Researcher: The starting design is an antibody Fv against a MSMEG_0570 family protein from Marinobacterium.

Target: MPAINFNVRWPDGSEDSCYSPSTVVRDHFKTGDTMPLAEFVSKAEVALDSASQRVEQKFGYACSSSMDQLAVIKAKAARFEASEHPEIEITHIS

Starting design: VH: QVQLQESGPGLVAPSQSLSITCTVSGFSLTSRAVNWVRQPPGKGLEWLGMIALDGDAYYNSALKSRLSISKDNSKSQVFLKMNSLHTDDTARYYCARPEHEGLAYWGQGTTLTVSS VL: DIVLTQSPASLSASVGETVTITCRASGNIYKLLAWYQQKQGKSPQLLVYSASNLADGVPSRFSGSGSGTQYSLKINSLQPEDFGSYYCQHMKTPPFTFGGGTKLEIK

Structure prediction before any mutation:
Amino acid sequence: MPAINFNVRWPDGSEDSCYSPSTVVRDHFKTGDTMPLAEFVSKAEVALDSASQRVEQKFGYACSSSMDQLAVIKAKAARFEASEHPEIEITHIS
Amino acid sequence: QVQLQESGPGLVAPSQSLSITCTVSGFSLTSRAVNWVRQPPGKGLEWLGMIALDGDAYYNSALKSRLSISKDNSKSQVFLKMNSLHTDDTARYYCARPEHEGLAYWGQGTTLTVSS
Amino acid sequence: DIVLTQSPASLSASVGETVTITCRASGNIYKLLAWYQQKQGKSPQLLVYSASNLADGVPSRFSGSGSGTQYSLKINSLQPEDFGSYYCQHMKTPPFTFGGGTKLEIK
Repeated sequence: MPAINFNVRWPDGSEDSCYSPSTVVRDHFKTGDTMPLAEFVSKAEVALDSASQRVEQKFGYACSSSMDQLAVIKAKAARFEASEHPEIEITHIS
Repeated sequence: QVQLQESGPGLVAPSQSLSITCTVSGFSLTSRAVNWVRQPPGKGLEWLGMIALDGDAYYNSALKSRLSISKDNSKSQVFLKMNSLHTDDTARYYCARPEHEGLAYWGQGTTLTVSS
Repeated sequence: DIVLTQSPASLSASVGETVTITCRASGNIYKLLAWYQQKQGKSPQLLVYSASNLADGVPSRFSGSGSGTQYSLKINSLQPEDFGSYYCQHMKTPPFTFGGGTKLEIK
């Protein structure tokens, strides 16, 4: 079961490489996508929860790194809650 | 109570095949993967492979051509087979089960000696 | 495959000392690292999973830490029962390889 990364550009121009334990993330994002911050956080939660469920269906335990990645995303997103029209770009999916 | 127990032949000649059975209780093989790990005398732990809930098996890259892992869910048994044995396959063989992202439950292991 | 390099390979320490064992991964394992203790003649026992979570029944003098490629197991106030061998293992993707081990001996 291949793990992948999805790279994002935040409203301040900073970039992160986000981990997913499953390729199911490709059902939710594609390279070049731009979206409002709230939409990104909502989609990331669904995608990373799905990825953790794929690990559990295969091996019998949830993926703690998927949940950690979601927590990191939520924490960084909170920095931009006062921004006007904050947007996220998906720059690469490996 | 979760338990795993390995059983095997003890002594095997070089070039022959190994078959070890892991019998599990306290959980279903449809709910947890089972891993195989060996330890040569005085040496470290070597991961051999695992069998997933759906029956897909994964193997140590160096040993893949000689290993086969299968299971019988209804008998609560996992099987490790290894062909073309060498004397350096002499080791204690364990089966183990995860609880979280770690192997929380181990059998006591069974010793295999490969000797002519 | 991910290769785990443990250091030191062996270590001597006295009861009451604090020791640290390290595990370096050849690639990012995203905190998917477990630590095991093995006493001579016994099966391994899980100490830590997911880099920093103590397994059930493990004394609080054990702690794990790290991220990325660098991980550590710390044992505060060593007790006589802590001497033995220690192994790290990654759980990122099969093959779930082990480190080479660290033997902790009483000084």

How does it sit?

Modeller: Every structure and outcome here is a computed prediction, with nothing measured experimentally. H: and L: mark the heavy and light chains, unprefixed residues are the target's, and numbering is sequential along each chain.

The Fv grips a helix end and the following loop. H:Asp54 and H:Asp56 form salt bridges with Lys58, while Phe59 nestles among H:Ala33, H:Met50, H:Ala52, H:Leu53, L:Pro94 and L:Phe96. Farther along, H:Glu101 and L:Ser50 hydrogen-bond to Ser64, and L:Tyr30 reaches Asn5, Tyr19 and Ser65.

Researcher: True or false: L:Phe96Leu, in CDR-L3, would boost affinity.

Modeller: False; predicted affinity goes down. The aromatic ring rests against Phe59, whereas the smaller leucine makes no steady contact. H:Tyr58 picks up Phe59, but L:Pro94 loses it.

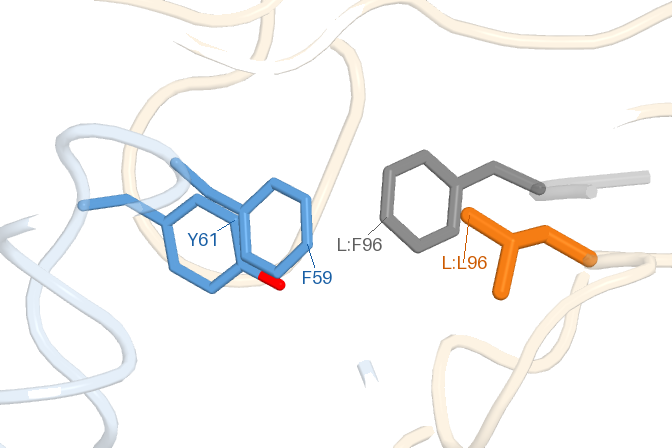
L:Phe96Leu beside Phe59 and Tyr61, with the old side chain gray, the new one orange and target residues blue. In every panel, a dashed line is a polar contact in that particular model; some don't hold up in repeat predictions, and the text doesn't count them.

Researcher: Where does L:Leu32Tyr, in CDR-L1, land relative to the current lead?

Modeller: Far below it in the predictions. Leucine lies against Ser65, and with tyrosine no reliable pose emerges. The longer ring may not fit against this helix.

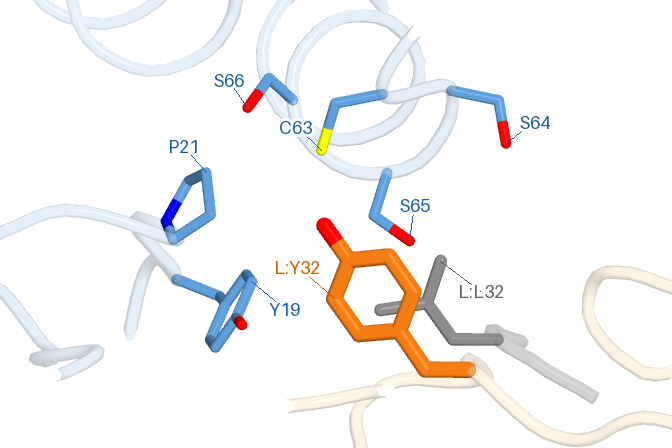
L:Leu32Tyr with Tyr19, Ser64 and Ser65.

Researcher: Does L:Lys31Tyr, next door, lose affinity?

Modeller: Yes, predicted affinity drops sharply. Lysine only grazes Ser65 and Asp68, yet the variant has no dependable pose. Losing a positive charge near Asp68 could matter, though such faint contacts explain little.

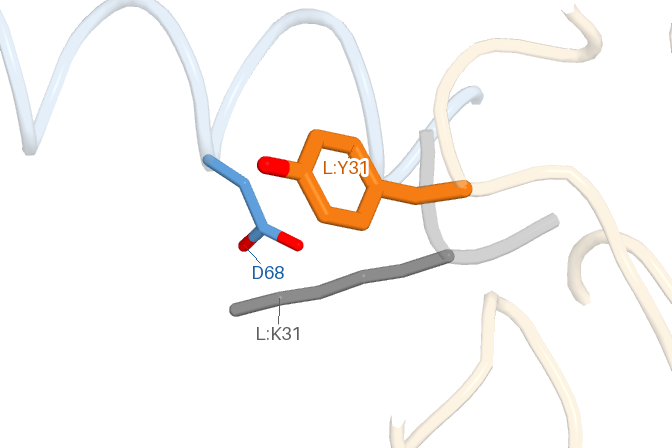
L:Lys31Tyr with Asp68.

Researcher: Consider H:Tyr58Trp, in CDR-H2. Does it raise, lower or preserve binding?

Modeller: It greatly lowers predicted binding. Tyrosine lies against Lys58, while tryptophan leaves the placement uncertain. Its wider ring may crowd the lysine's niche.

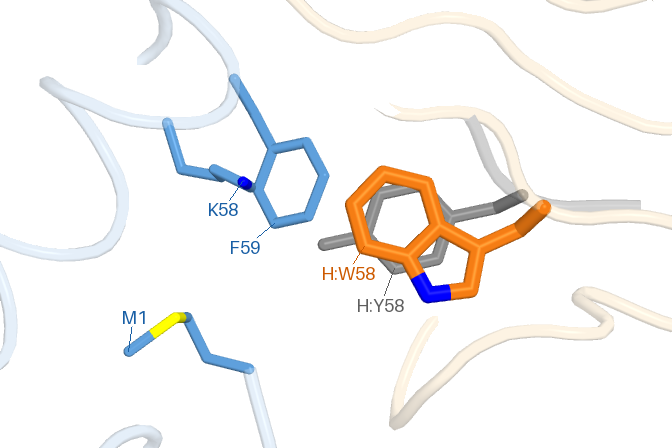
H:Tyr58Trp with Lys58 and Phe59.

Researcher: What does H:Leu53Ile, in the same loop, do to binding?

Modeller: It strengthens predicted binding, and this becomes the current lead. Isoleucine keeps the backbone hydrogen bond to Lys58 and the packing on Lys58 and Phe59, but gives up Gly60. Branching nearer the backbone might steady the loop; the contacts alone don't explain the gain.

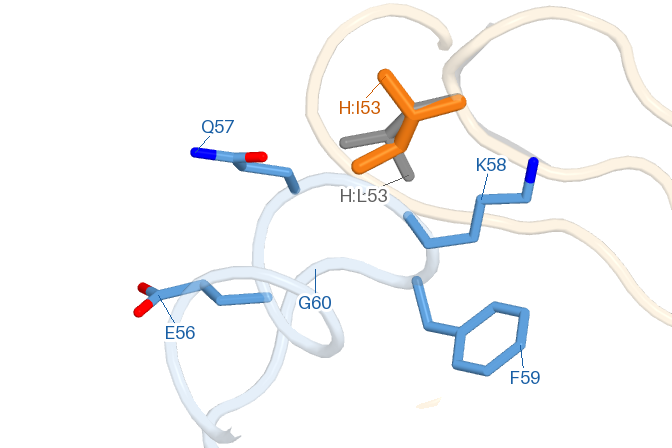
H:Leu53Ile with Lys58, Phe59 and Gly60.

Researcher: What does H:Ile53Trp do to the strength of the complex?

Modeller: It is predicted to weaken it severely. Isoleucine's fit against Lys58 and Phe59 gives way to no trustworthy pose, suggesting that tryptophan is too bulky for this helix end.

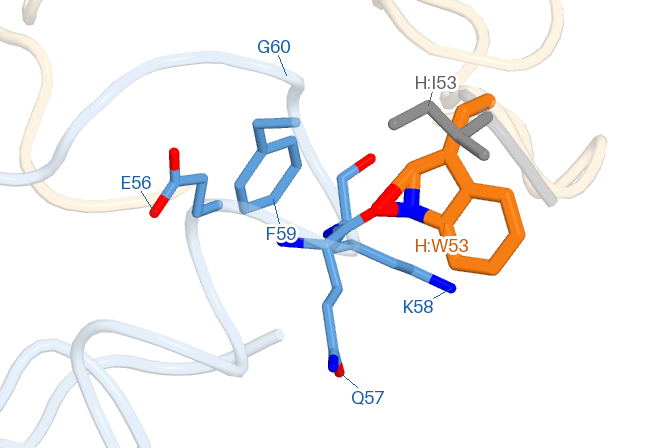
H:Ile53Trp with Lys58, Phe59 and Gly60.

Researcher: True or false: L:Ser50Arg, in CDR-L2, would boost affinity.

Modeller: False; computed affinity falls steeply. Like serine, arginine hydrogen-bonds to Ser64, and it adds packing there and a salt bridge to Asp68. Other contacts form nearby too, but L:Tyr30 loses its backbone hydrogen bond to Ser65. The long side chain may unsettle its neighbours, though the contacts hardly account for so large a drop.

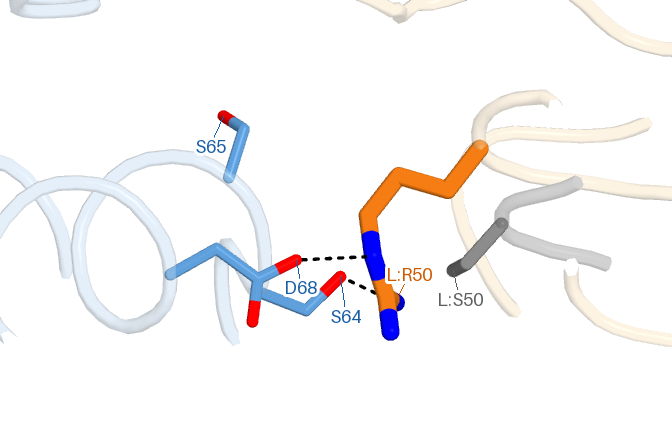
L:Ser50Arg with Ser64, Ser65 and Asp68.

Researcher: Where does L:Thr93Asp, in CDR-L3, land?

Modeller: Above the current lead in the predictions, so it joins H:Ile53. Threonine merely brushes Met1. Aspartate settles against Pro2 and Ala3 and hydrogen-bonds to the Ala3 backbone. A short hydrogen-bond acceptor seems to suit the target's N-terminal stretch.

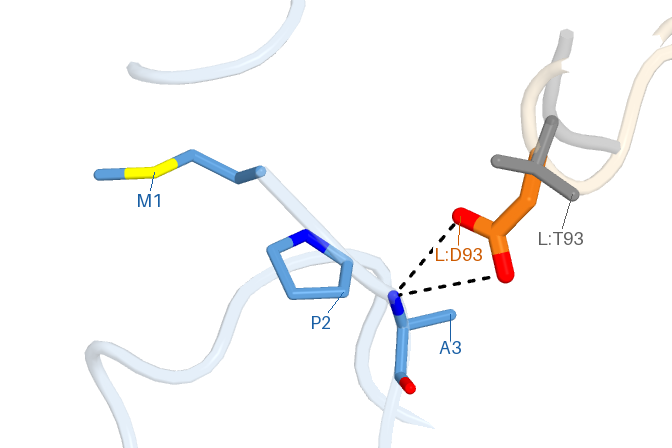
L:Thr93Asp with Met1, Pro2 and Ala3.

Researcher: Does L:Met91Phe, also in CDR-L3, lose affinity?

Modeller: No, predicted affinity is preserved. Either side chain only skims Tyr61, so the ring adds no real packing, and H:Glu101 slips off Cys63. Methionine stays.

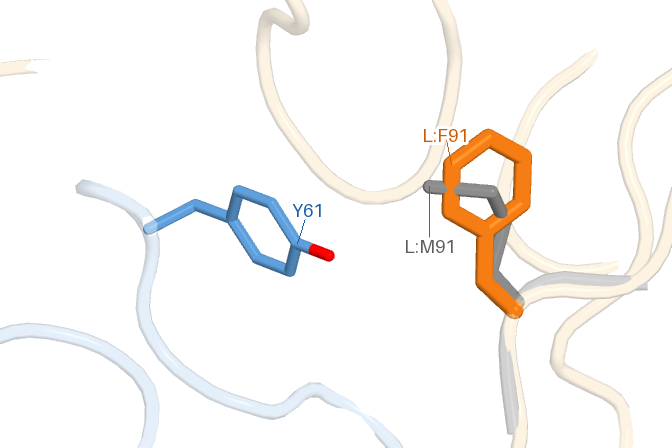
L:Met91Phe with Tyr61.

Researcher: Consider L:Asp93Phe. Does it raise, lower or preserve binding?

Modeller: It lowers predicted binding substantially. Phenylalanine's side chain cannot accept the hydrogen bond from Ala3, and it scarcely reaches that residue or Pro2. L:Leu32 gains Tyr19, evidently without compensating.

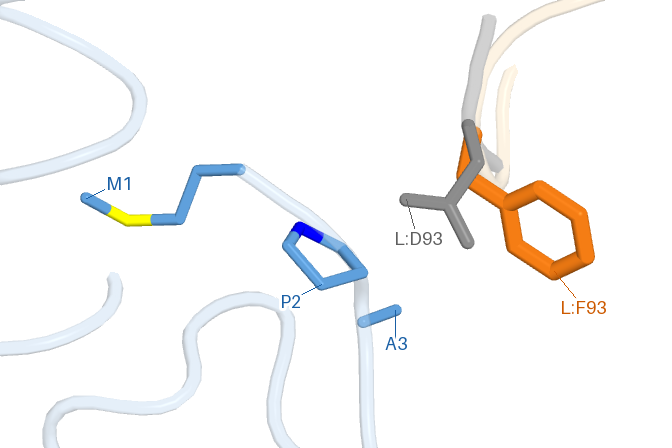
L:Asp93Phe with Met1, Pro2 and Ala3.

Researcher: What does H:Ala52Val, in CDR-H2, do to binding?

Modeller: It weakens modelled binding by a wide margin. Valine still contacts Lys58 and Phe59, but H:Asp54 and H:Asp56 stop packing on Lys58. L:Tyr30 also loses its bond to Ser65, while L:Leu32 gains Tyr19. The extra methyl groups probably push the loop away from the lysine.

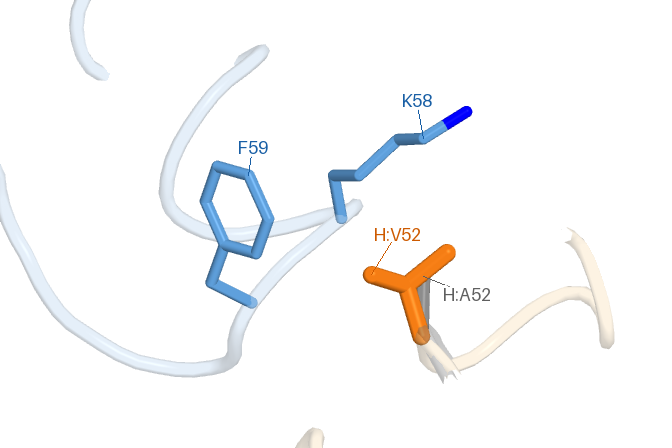
H:Ala52Val with Lys58 and Phe59.

Researcher: What does H:Arg32Asn, in CDR-H1, do to the strength of the complex?

Modeller: Nothing notable in the prediction, so arginine stays. It lies against Gly60, while asparagine only grazes Phe59. That Gly60 contact appears dispensable.

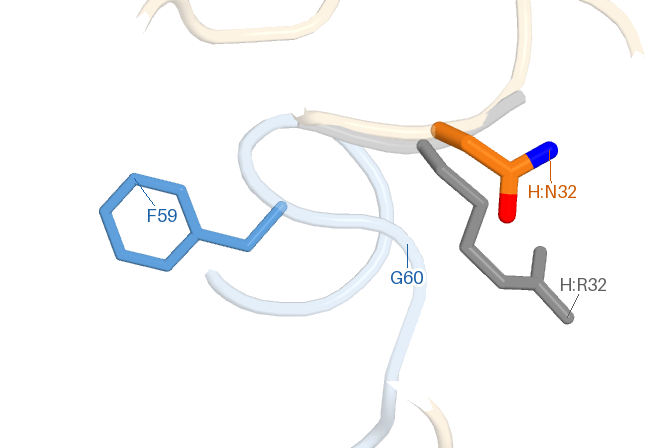
H:Arg32Asn with Phe59 and Gly60.

Researcher: True or false: L:Lys92Gln, in CDR-L3, would boost affinity.

Modeller: False; predicted affinity stays level, and lysine is kept. Both residues hover at the edge of Ala3 and Tyr19, where the charge seems to matter little.

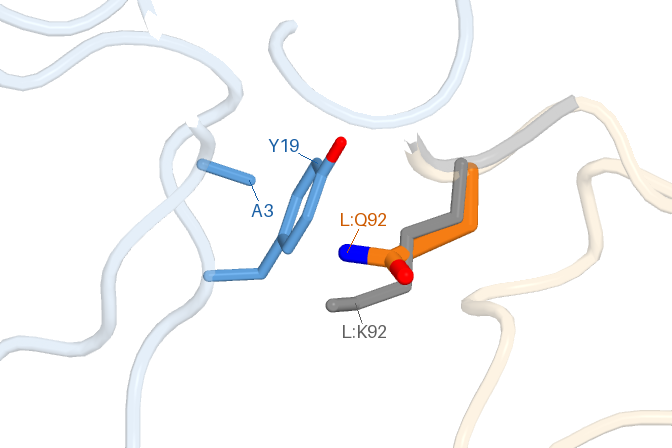
L:Lys92Gln with Ala3 and Tyr19.

Researcher: Where does H:Ile53Asn land relative to the current lead?

Modeller: On par in the predictions, so isoleucine remains. Asparagine retains the Lys58 and Phe59 contacts and adds packing on Gln57, with a hydrogen bond to its backbone. L:Met91 also meets Tyr61. The polar gain may just offset the loss of a hydrophobic side chain.

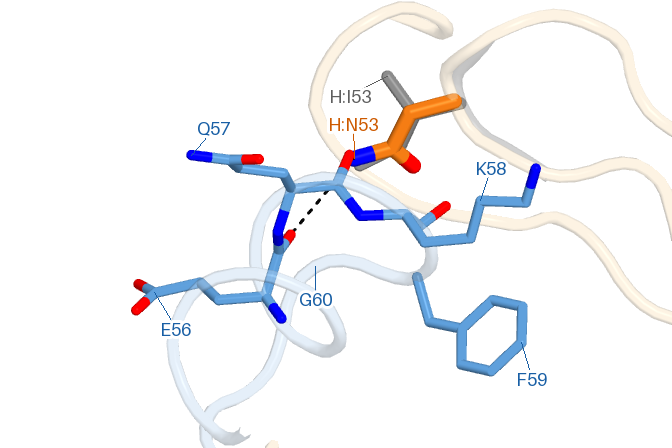
H:Ile53Asn with Gln57, Lys58 and Phe59.

Researcher: Does H:Ala52Lys lose affinity?

Modeller: Yes, a great deal of predicted affinity is lost. Alanine tucks against Lys58 and Phe59, but lysine yields no convincing pose. As with valine, space is the likely problem, perhaps compounded by a positive charge beside Lys58.

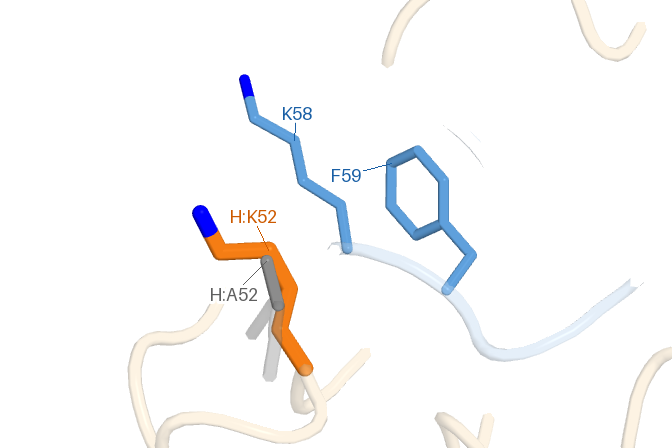
H:Ala52Lys with Lys58 and Phe59.

Researcher: Consider H:Arg32Val. Does it raise, lower or preserve binding?

Modeller: It raises predicted binding and joins the current lead. Valine trades arginine's packing on Gly60 for a light touch on Phe59 and Gly60, and L:Met91 now rests against Tyr61. Asparagine brought no gain, so shortening alone seems insufficient. Valine may shape the loop better, but its own contacts don't show why it helps.

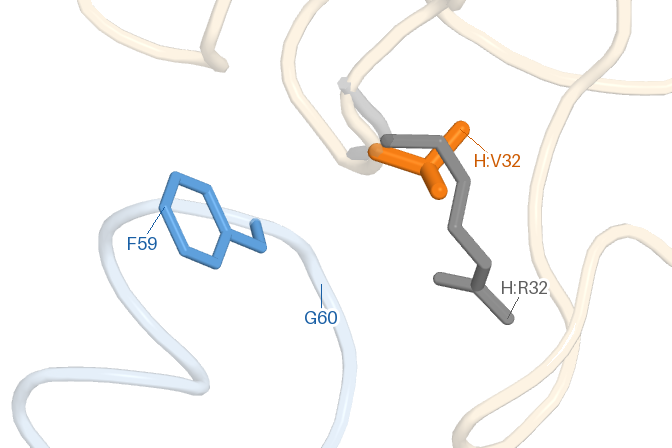
H:Arg32Val with Phe59 and Gly60.

Researcher: Which design comes out best overall?

Modeller: The one carrying H:Leu53Ile, L:Thr93Asp and H:Arg32Val. It has a confident modelled interface and is predicted to bind far better than the start.

Its sequence: VH: QVQLQESGPGLVAPSQSLSITCTVSGFSLTSVAVNWVRQPPGKGLEWLGMIAIDGDAYYNSALKSRLSISKDNSKSQVFLKMNSLHTDDTARYYCARPEHEGLAYWGQGTTLTVSS VL: DIVLTQSPASLSASVGETVTITCRASGNIYKLLAWYQQKQGKSPQLLVYSASNLADGVPSRFSGSGSGTQYSLKINSLQPEDFGSYYCQHMKDPPFTFGGGTKLEIK

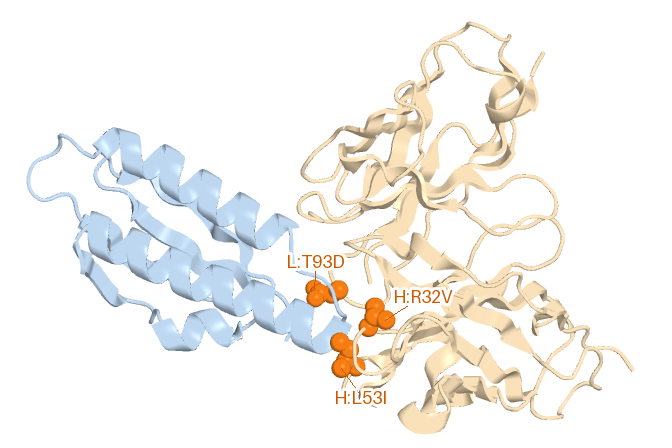
The whole final complex, with the target pale blue, the binder pale orange and side chains that differ from the start as orange spheres.

Researcher: So what does this target want from a binder?

Modeller: The predictions favor a close fit around Lys58 and Phe59. Lys58 is held by acidic H:Asp54 and H:Asp56 and the ring of H:Tyr58. Phe59 takes a backbone hydrogen bond from H:Ala33 and a hydrophobic lining that includes H:Met50 and aromatic L:Phe96. Between them, H:52 is best left as tiny alanine, while H:53 suits a medium side chain, isoleucine or asparagine.

Beyond that core, H:Pro98 and L:Met91 cover Tyr61, polar H:Glu101 and L:Ser50 bond to Ser64, and L:Tyr30 and L:Leu32 meet Ser65. At the rim, the predictions favor valine at H:32 and aspartate at L:93, although the aspartate's contacts are not among the steady ones in the final model.

They disfavor shrinking L:Phe96, enlarging H:Ala52, putting arginine at L:50, and placing larger aromatics at H:53, H:58, L:31, L:32 or L:93. Extra contacts, even a salt bridge, are no guarantee of better predicted binding.